# Designing a minibinder against an aldehyde-activating protein

The starting design is an 86-residue helical minibinder, set against an aldehyde-activating protein from Erythrobacteraceae, possibly a single domain of it.

Target sequence: MSYRSTCHCGTISATVSGDLPAEAMTCNCSICRRKGTVLHFVSSDEAALDAPTDKLGDYTFNKDAIHHHFCMVCGCTPFATGTDPQGNEMVAVNLRCVPECDLDQLKLTTVDGASF

Starting binder: GQDESPDDYLFIMMYFPPIEKAFRKAKSPDERAEAFLKYVRAMKQNHGFSSEEARRFMERILRNFKRQDIISEEELEDLLRRLREA

In silico complex, binder last:
């Protein structure tokens, strides 16, 4: 079983091994609240990225630990990449970009990143 | 404006699944504390965080775990104390 997270124009995508998740995370931090992403985290071994280098946007800030990717053609954000505490490579899959995912059925956990 | 936190909280969210998994596997509060402190050390070693930065990030994880009932208030206070000493 696999599913795809794709930008609107199809230029960049991630193919993820396994079933559609039943749970996801959101965050109220500055970048996540602007993007409205609904994230599911997988090991990079479970995700195959298809993104031409010249079309894959890459925004980083603060420690540059997370690559907030976007399609340079249509602007959608199907995935972000980074590493966990142990240095293992991870992909954050934006389930809003997975057409077969019923977002209303997800059990959402909201991470509080805005407490100041 | 620029009054929002500069921290990339997505980085912190990538810590949630592995730490939560370790907490579910642990059979005692001491085992959870040891797992947590291992992640604190890894953050400093693998990502170049100062002790102050690691404390700030890891405190936010702990407080989110408390809000989500992954840990109790007593365990939160114990882990925060250990974090200050790490």
């Amino acid at each position: 079983m696999s599913y795809r997270s794709t930008c609107h124009c199809g230029t960049i995508s991630a193919t993820v091994s396994g079933d559609l998740p039943a749970e996801a995370m959101t965050c109220n931090c500055s970048i996540c609240r602007r993007k409205g992403t609904v994230l599911h985290f997988v090991s990079s071994d479970e995700a195959a990225l298809d993104a031409p280098t010249d079309k894959l946007g890459d925004y980083t800030f603060n420690k540059d630990a997370i690559h907030h990717h976007f399609c340079m053609v249509c602007g959608c954000t199907p995935f972000a990449t980074g590493t966990d505490p142990q240095g293992n490579e991870m992909v954050a899959v934006n389930l809003r970009c997975v057409p077969e995912c019923d977002l209303d059925q997800l059990k959402l956990t909201t991470v509080d990143g805005a407490s100041f | 404006g620029q009054d929002e936190s500069p921290d990339d909280y997505l980085f912190i969210m990538m810590y949630f699944p592995p730490i939560e998994k370790a907490f579910r596997k642990a059979k005692s509060p001491d085992e959870r504390a040891e797992a947590f402190l291992k992640y604190v050390r890894a953050m400093k070693q693998n990502h170049g965080f100062s002790s102050e930065e690691a404390r700030r990030f890891m405190e936010r994880i702990l407080r989110n775990f408390k809000r989500q009932d992954i840990i109790s208030e007593e365990e939160l206070e114990d882990l925060l104390r250990r974090l200050r000493e790490a």

The binder's first helix lies across the target's strands, with L10, M13 and M14 against target F41 and its neighbors. The second helix meets the loop around target P85, and the third runs beside target residues 109 to 116.

All structures and binding changes here are computational predictions rather than observations. Mutations always refer to the binder, and each mutant is made from and compared with the running best.

## L10->Q and H47->F

Problem: What happens when a leucine turns polar and a histidine becomes phenylalanine?

Solution: The pair is computed to be unfavorable. L10 normally packs against target L39, F41, I66 and H68, while H47 hydrogen-bonds to the backbone of target D84. The mutant has no reliable modelled placement, so neither mutation can be singled out.

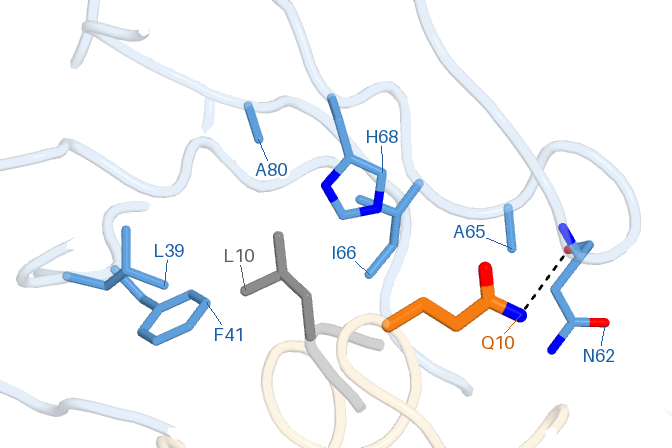
L10->Q near target L39, F41, I66 and H68, with the old side chain gray, the new one orange and target residues blue. Each close-up shows one of several predicted models, with close polar atoms joined by dashes; the text follows the consensus of the predictions, so the two can differ.

## R60->E

Problem: Does reversing a charge on the third helix matter?

Solution: The reversal is computed to be about neutral. Arginine hydrogen-bonds to the backbone of target S115 and rests on F116, whereas glutamate only grazes target D112 and S115. The arginine's contacts appear dispensable.

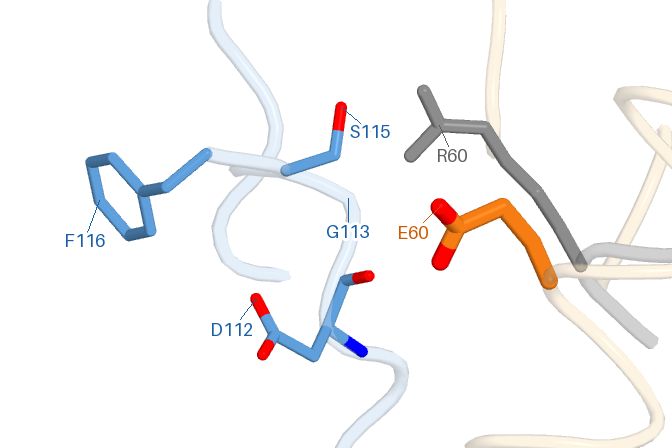
R60->E beside target D112, S115 and F116.

## L10->T and R60->W

Problem: How does a smaller residue at 10 fare alongside a large ring at 60?

Solution: Predicted binding is essentially unchanged. Threonine keeps only target I66 from leucine's pocket, while tryptophan lies against target V111 and F116. The ring may offset the lost packing, though neither mutation is tested alone.

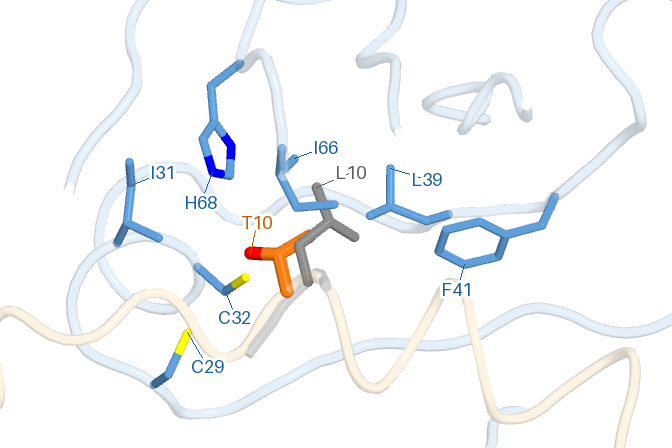
L10->T among target L39, F41, I66 and H68.

## D8->I and H47->K

Problem: What follows from removing a negative charge at 8 and adding a positive one at 47?

Solution: The result is computed to be unfavorable. D8 sits against target F61 and I66 and hydrogen-bonds to target H68, a bond isoleucine's side chain cannot make. Lysine also removes the ring beside target T83. Either could matter, but the mutant's placement is too uncertain to tell.

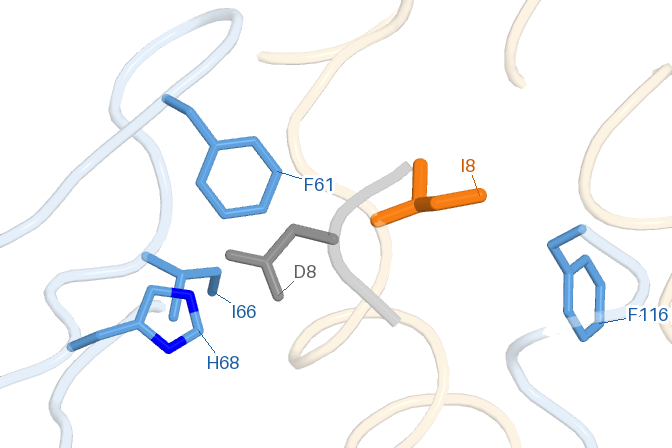
D8->I near target F61, I66 and H68.

## M14->L

Problem: Does exchanging one nonpolar side chain for another make a difference?

Solution: This mutation is computed to be favorable and is carried forward. Methionine touches target F41, I66, T81 and G82; leucine keeps F41 and reaches P85 and M90 instead. Binder H47 also gains a hydrogen bond to the backbone of target T83. The branched, less flexible side chain may seat the helix better.

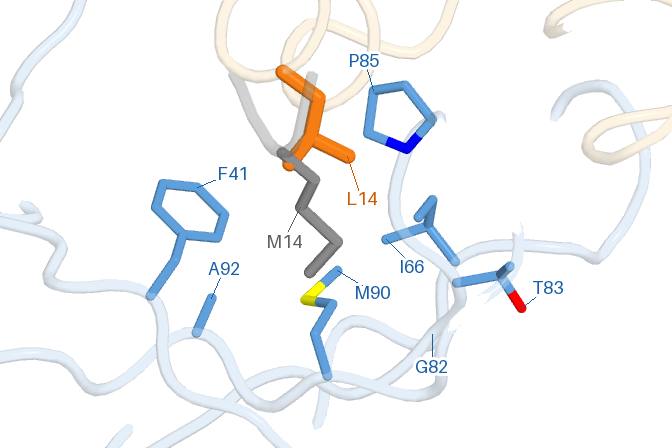
M14->L among target F41, I66, P85 and M90.

## Y9->G and N46->H

Problem: What comes of removing a ring from the first helix and adding one to the second?

Solution: Together they are computed to be favorable, and both stay. Y9 packs on target C29 and I31, while glycine merely brushes C27 and C29. H46 preserves asparagine's hydrogen bond to the backbone of target P85 and its contact with G87. Binder L14 picks up target G82, but the contacts do not clearly explain the gain.

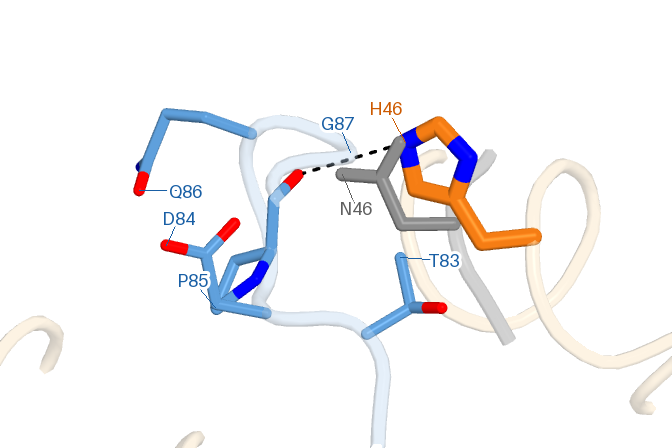
N46->H beside target D84, P85, Q86 and G87.

## L10->R, H46->S, E53->L and F57->H

Problem: How does the interface respond to mutations across all three helices?

Solution: The combination is computed to be strongly unfavorable, and no dependable pose emerges. Arginine brings a charge to the largely nonpolar pocket at target L39 and F41, a plausible cause. However, the mutant also replaces H46 at target P85, E53 in its salt bridge with target K63, and F57 against target F116.

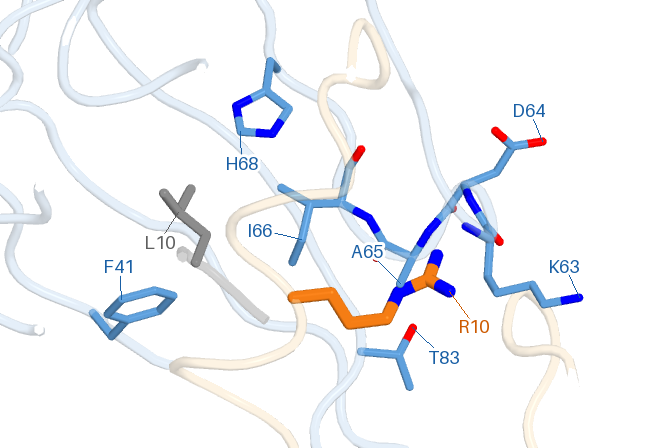
L10->R laid onto the earlier design's pose, near target F41, I66 and H68.

## E4->R and L10->S

Problem: What is the effect of a charge reversal at 4 with serine at 10?

Solution: These mutations are computed to be unfavorable. R4 trades a salt bridge with target R34 for a hydrogen bond to target Y59, although binder D3 takes over the bridge. Serine only skims the pocket that leucine fills, making lost packing the likelier explanation.

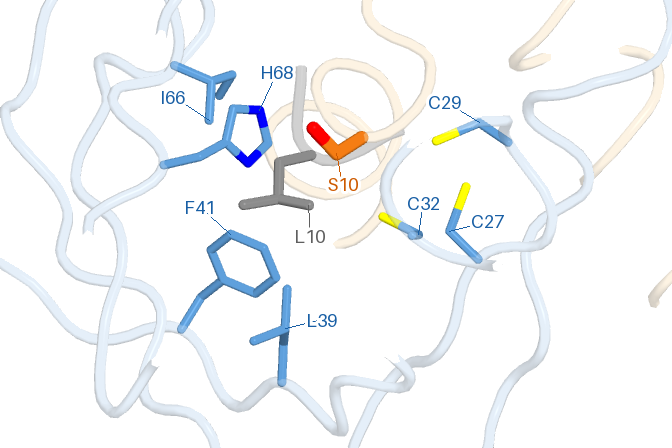
L10->S among target C27, L39, F41, I66 and H68.

## L10->V, M13->Q and Y39->F

Problem: How do valine at 10, an amide at 13 and a lost hydroxyl at 39 combine?

Solution: The set is computed to be favorable and becomes the running best. Valine keeps leucine's contacts with target L39, F41, I66 and H68, suggesting that a smaller nonpolar residue suffices. Q13 retains target M25, C27, F41 and V111 but gives up T26 and L39. Binder F39 rests on target P85 as tyrosine does. The credit cannot be divided.

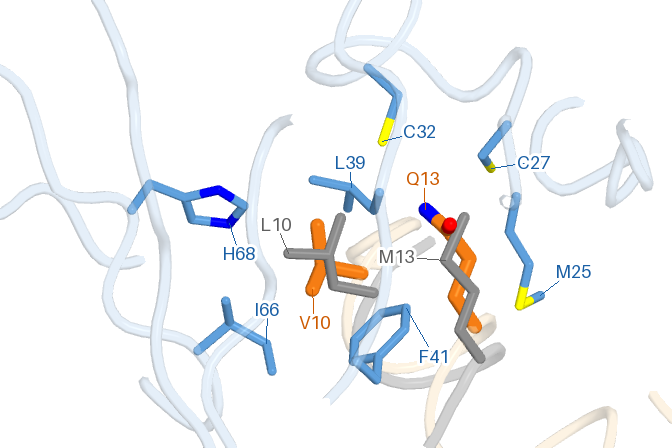
M13->Q and L10->V against target M25, C27, L39, F41 and I66.

## E4->G, F11->Y, I12->R and Y15->F

Problem: What happens with glycine at 4, arginine at 12 and a hydroxyl moved between rings?

Solution: A strongly unfavorable change is computed. G4 loses the salt bridge to target R34. R12 leaves target V111 and hydrogen-bonds to the backbone of G113. Y11 still touches target A65 and I66, and F15 target D84 and P85. The lost bridge or added polarity along the first helix could be responsible.

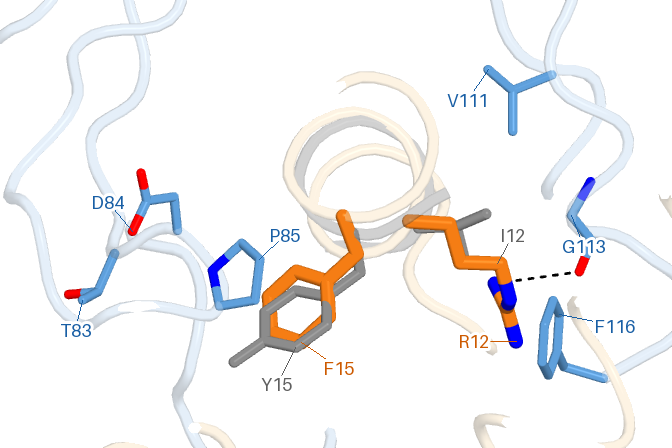
I12->R and Y15->F near target D84, P85, V111, G113 and F116.

## E4->P, F49->E and F57->Y

Problem: What do proline, glutamate and tyrosine do at these scattered positions?

Solution: This mutant is computed to be strongly unfavorable. P4 loses target S30 and R34, and E49 loses phenylalanine's packing on target K63, forming no steady salt bridge despite the opposite charge. Y57 exchanges target F116 for a hydrogen bond to N62. Binder H46 also loses hydrogen bonds to the target's backbone, so the cost may be widely spread.

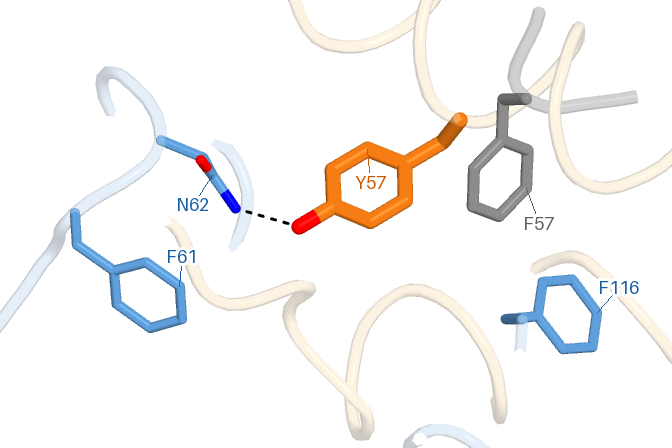
F57->Y near target F61, N62 and F116.

## F11->L and Q68->H

Problem: How does leucine at 11 fare with histidine at 68?

Solution: The pairing is computed to be favorable and is kept. L11 covers target A65 and I66 just as phenylalanine does. Binder Q68 has no lasting contact in the running best, whereas histidine hydrogen-bonds to the backbone of target T110. Securing that strand may help, as may new packing of binder L14 on target T83 and D84.

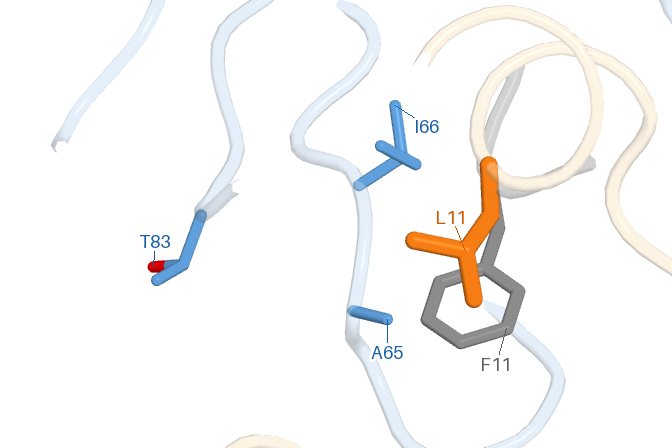
F11->L beside target A65, I66 and T83.

## S5->L and H46->Q

Problem: Do a nonpolar residue at 5 and an amide at 46 shift the balance?

Solution: The computed effect is negligible, so the running best stands. L5 gives up target A114 and scarcely reaches N62. Q46 hydrogen-bonds to the backbone of target D84 and P85 instead of G87, while binder H47 loses target T83. Gains and losses may cancel.

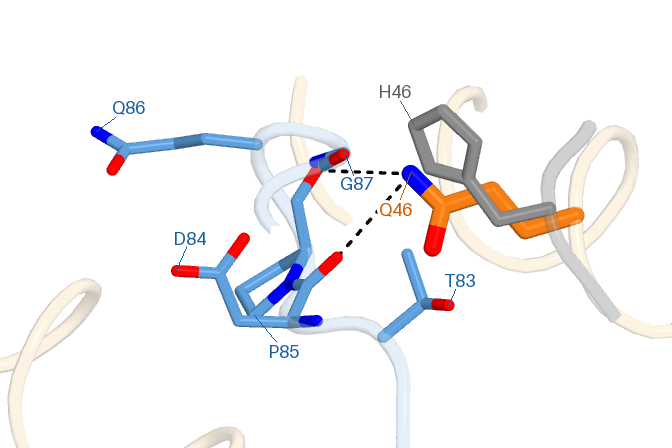
H46->Q along target T83, D84, P85 and G87.

## V10->H and H47->I

Problem: What if histidine is introduced at 10 and removed at 47?

Solution: The exchange is computed to be strongly unfavorable. H10 keeps target L39, I66 and H68 but loses F41. I47 abandons target A65 and T83, including the backbone hydrogen bond, and only grazes K63. Both sites lose contacts, and both may contribute.

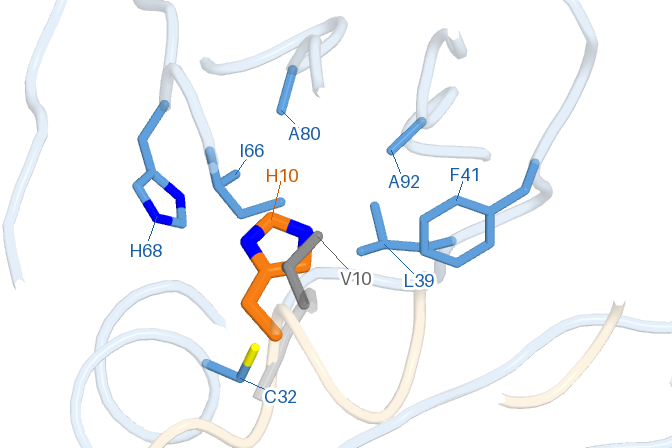
V10->H among target L39, F41, I66 and H68.

## R67->L

Problem: Does the arginine beside target D112 matter?

Solution: Replacing it is computed to make little difference, and R67 stays. Arginine packs against target D112 without a salt bridge, and leucine hardly reaches it. This contact seems to contribute little.

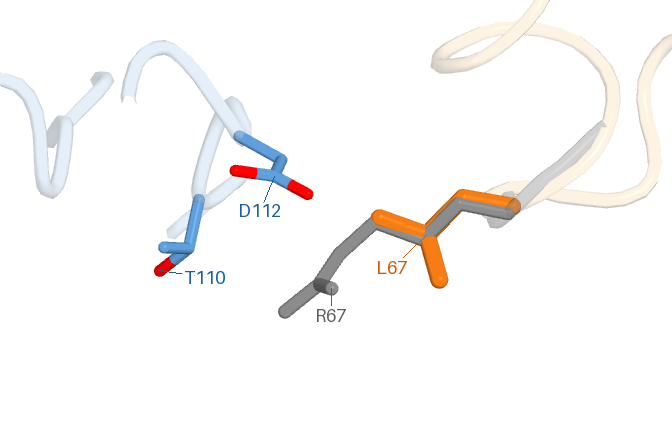
R67->L near target T110 and D112.

## M43->A and H46->Y

Problem: What results from trimming position 43 and enlarging the ring at 46?

Solution: The outcome is computed to be favorable, and both are adopted. Position 43 has no steady target contact before or after. Y46 gives up target T83 and the hydrogen bond to G87, and lies along P85, Q86 and G87. A broad ring may suit this loop, perhaps with alanine making room.

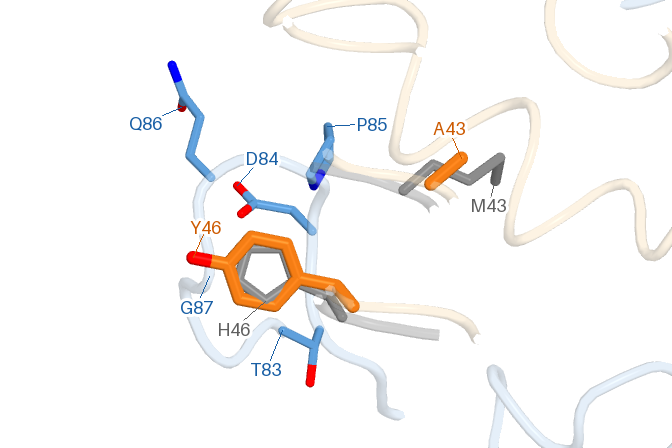
H46->Y and M43->A by target P85, Q86 and G87.

## D3->H, I12->L, A42->G and H68->N

Problem: What is the joint effect of these mutations in the opening loop and the helices?

Solution: The group is computed to be favorable and is retained. Position 3 remains without a steady partner, L12 keeps target V111, and G42 loosens contact with target P85. Binder N68 preserves packing on target T109 and the hydrogen bond to the backbone of T110. Elsewhere, binder F16, F39 and H47 gain target T109, Q86 and D84 respectively, hinting at a subtle reseating.

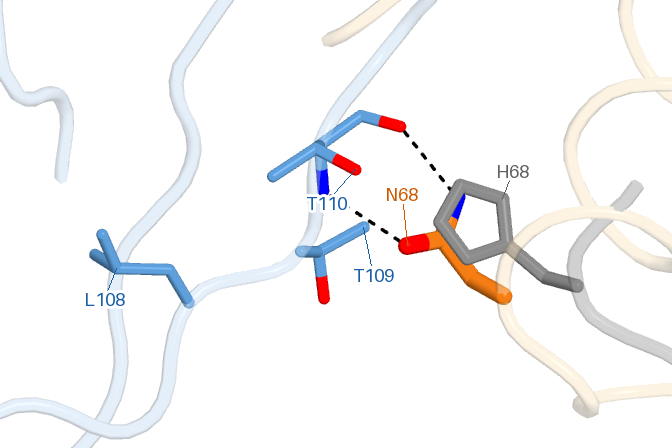
H68->N beside target L108, T109 and T110.

## The resulting design

This last mutant is the overall best. Its predicted binding is far better than that of the start, and its interface is modelled with confidence.

Final binder: GQHESPDDGVLLQLYFPPIEKAFRKAKSPDERAEAFLKFVRGAKQYHGFSSEEARRFMERILRNFKRNDIISEEELEDLLRRLREA

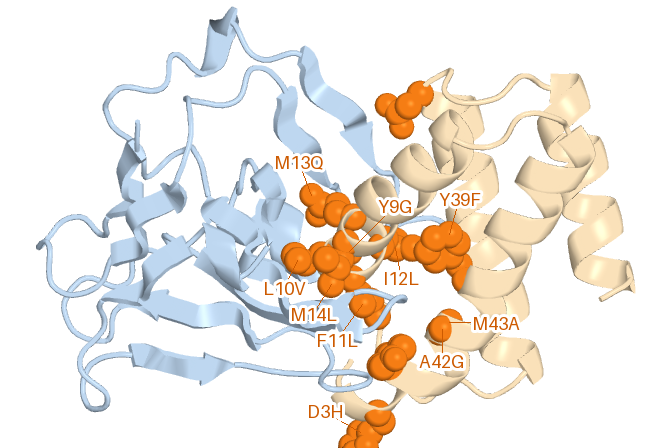
The whole final complex, with the target pale blue, the binder pale orange and side chains that differ from the start as orange spheres.

## What this target wants

The predictions favor compact nonpolar side chains on the first helix: V10 in the pocket of target L39, F41, I66 and H68, L11 on target A65 and I66, and L12 on target V111. L14, against target F41 and M90, is the only gain isolated to one mutation. Glutamine is accommodated at 13.

Around target P85, they favor rings at binder positions 15, 39, 46 and 47, with H47 hydrogen-bonding to the target's backbone. At the edges, the best design keeps D8 bonded to target H68, F49 and E53 on target K63, and a hydrogen-bonding residue at 68 facing target T110. Positions 60 and 67 appear tolerant.

They argue against glutamine, arginine, serine or histidine at 10, though threonine is tolerated alongside W60. Replacing H47 or E4, or putting a charge at 12 or 49, also accompanies poorer predicted binding. Each of these cautions comes from combined mutations, so the individual costs remain uncertain.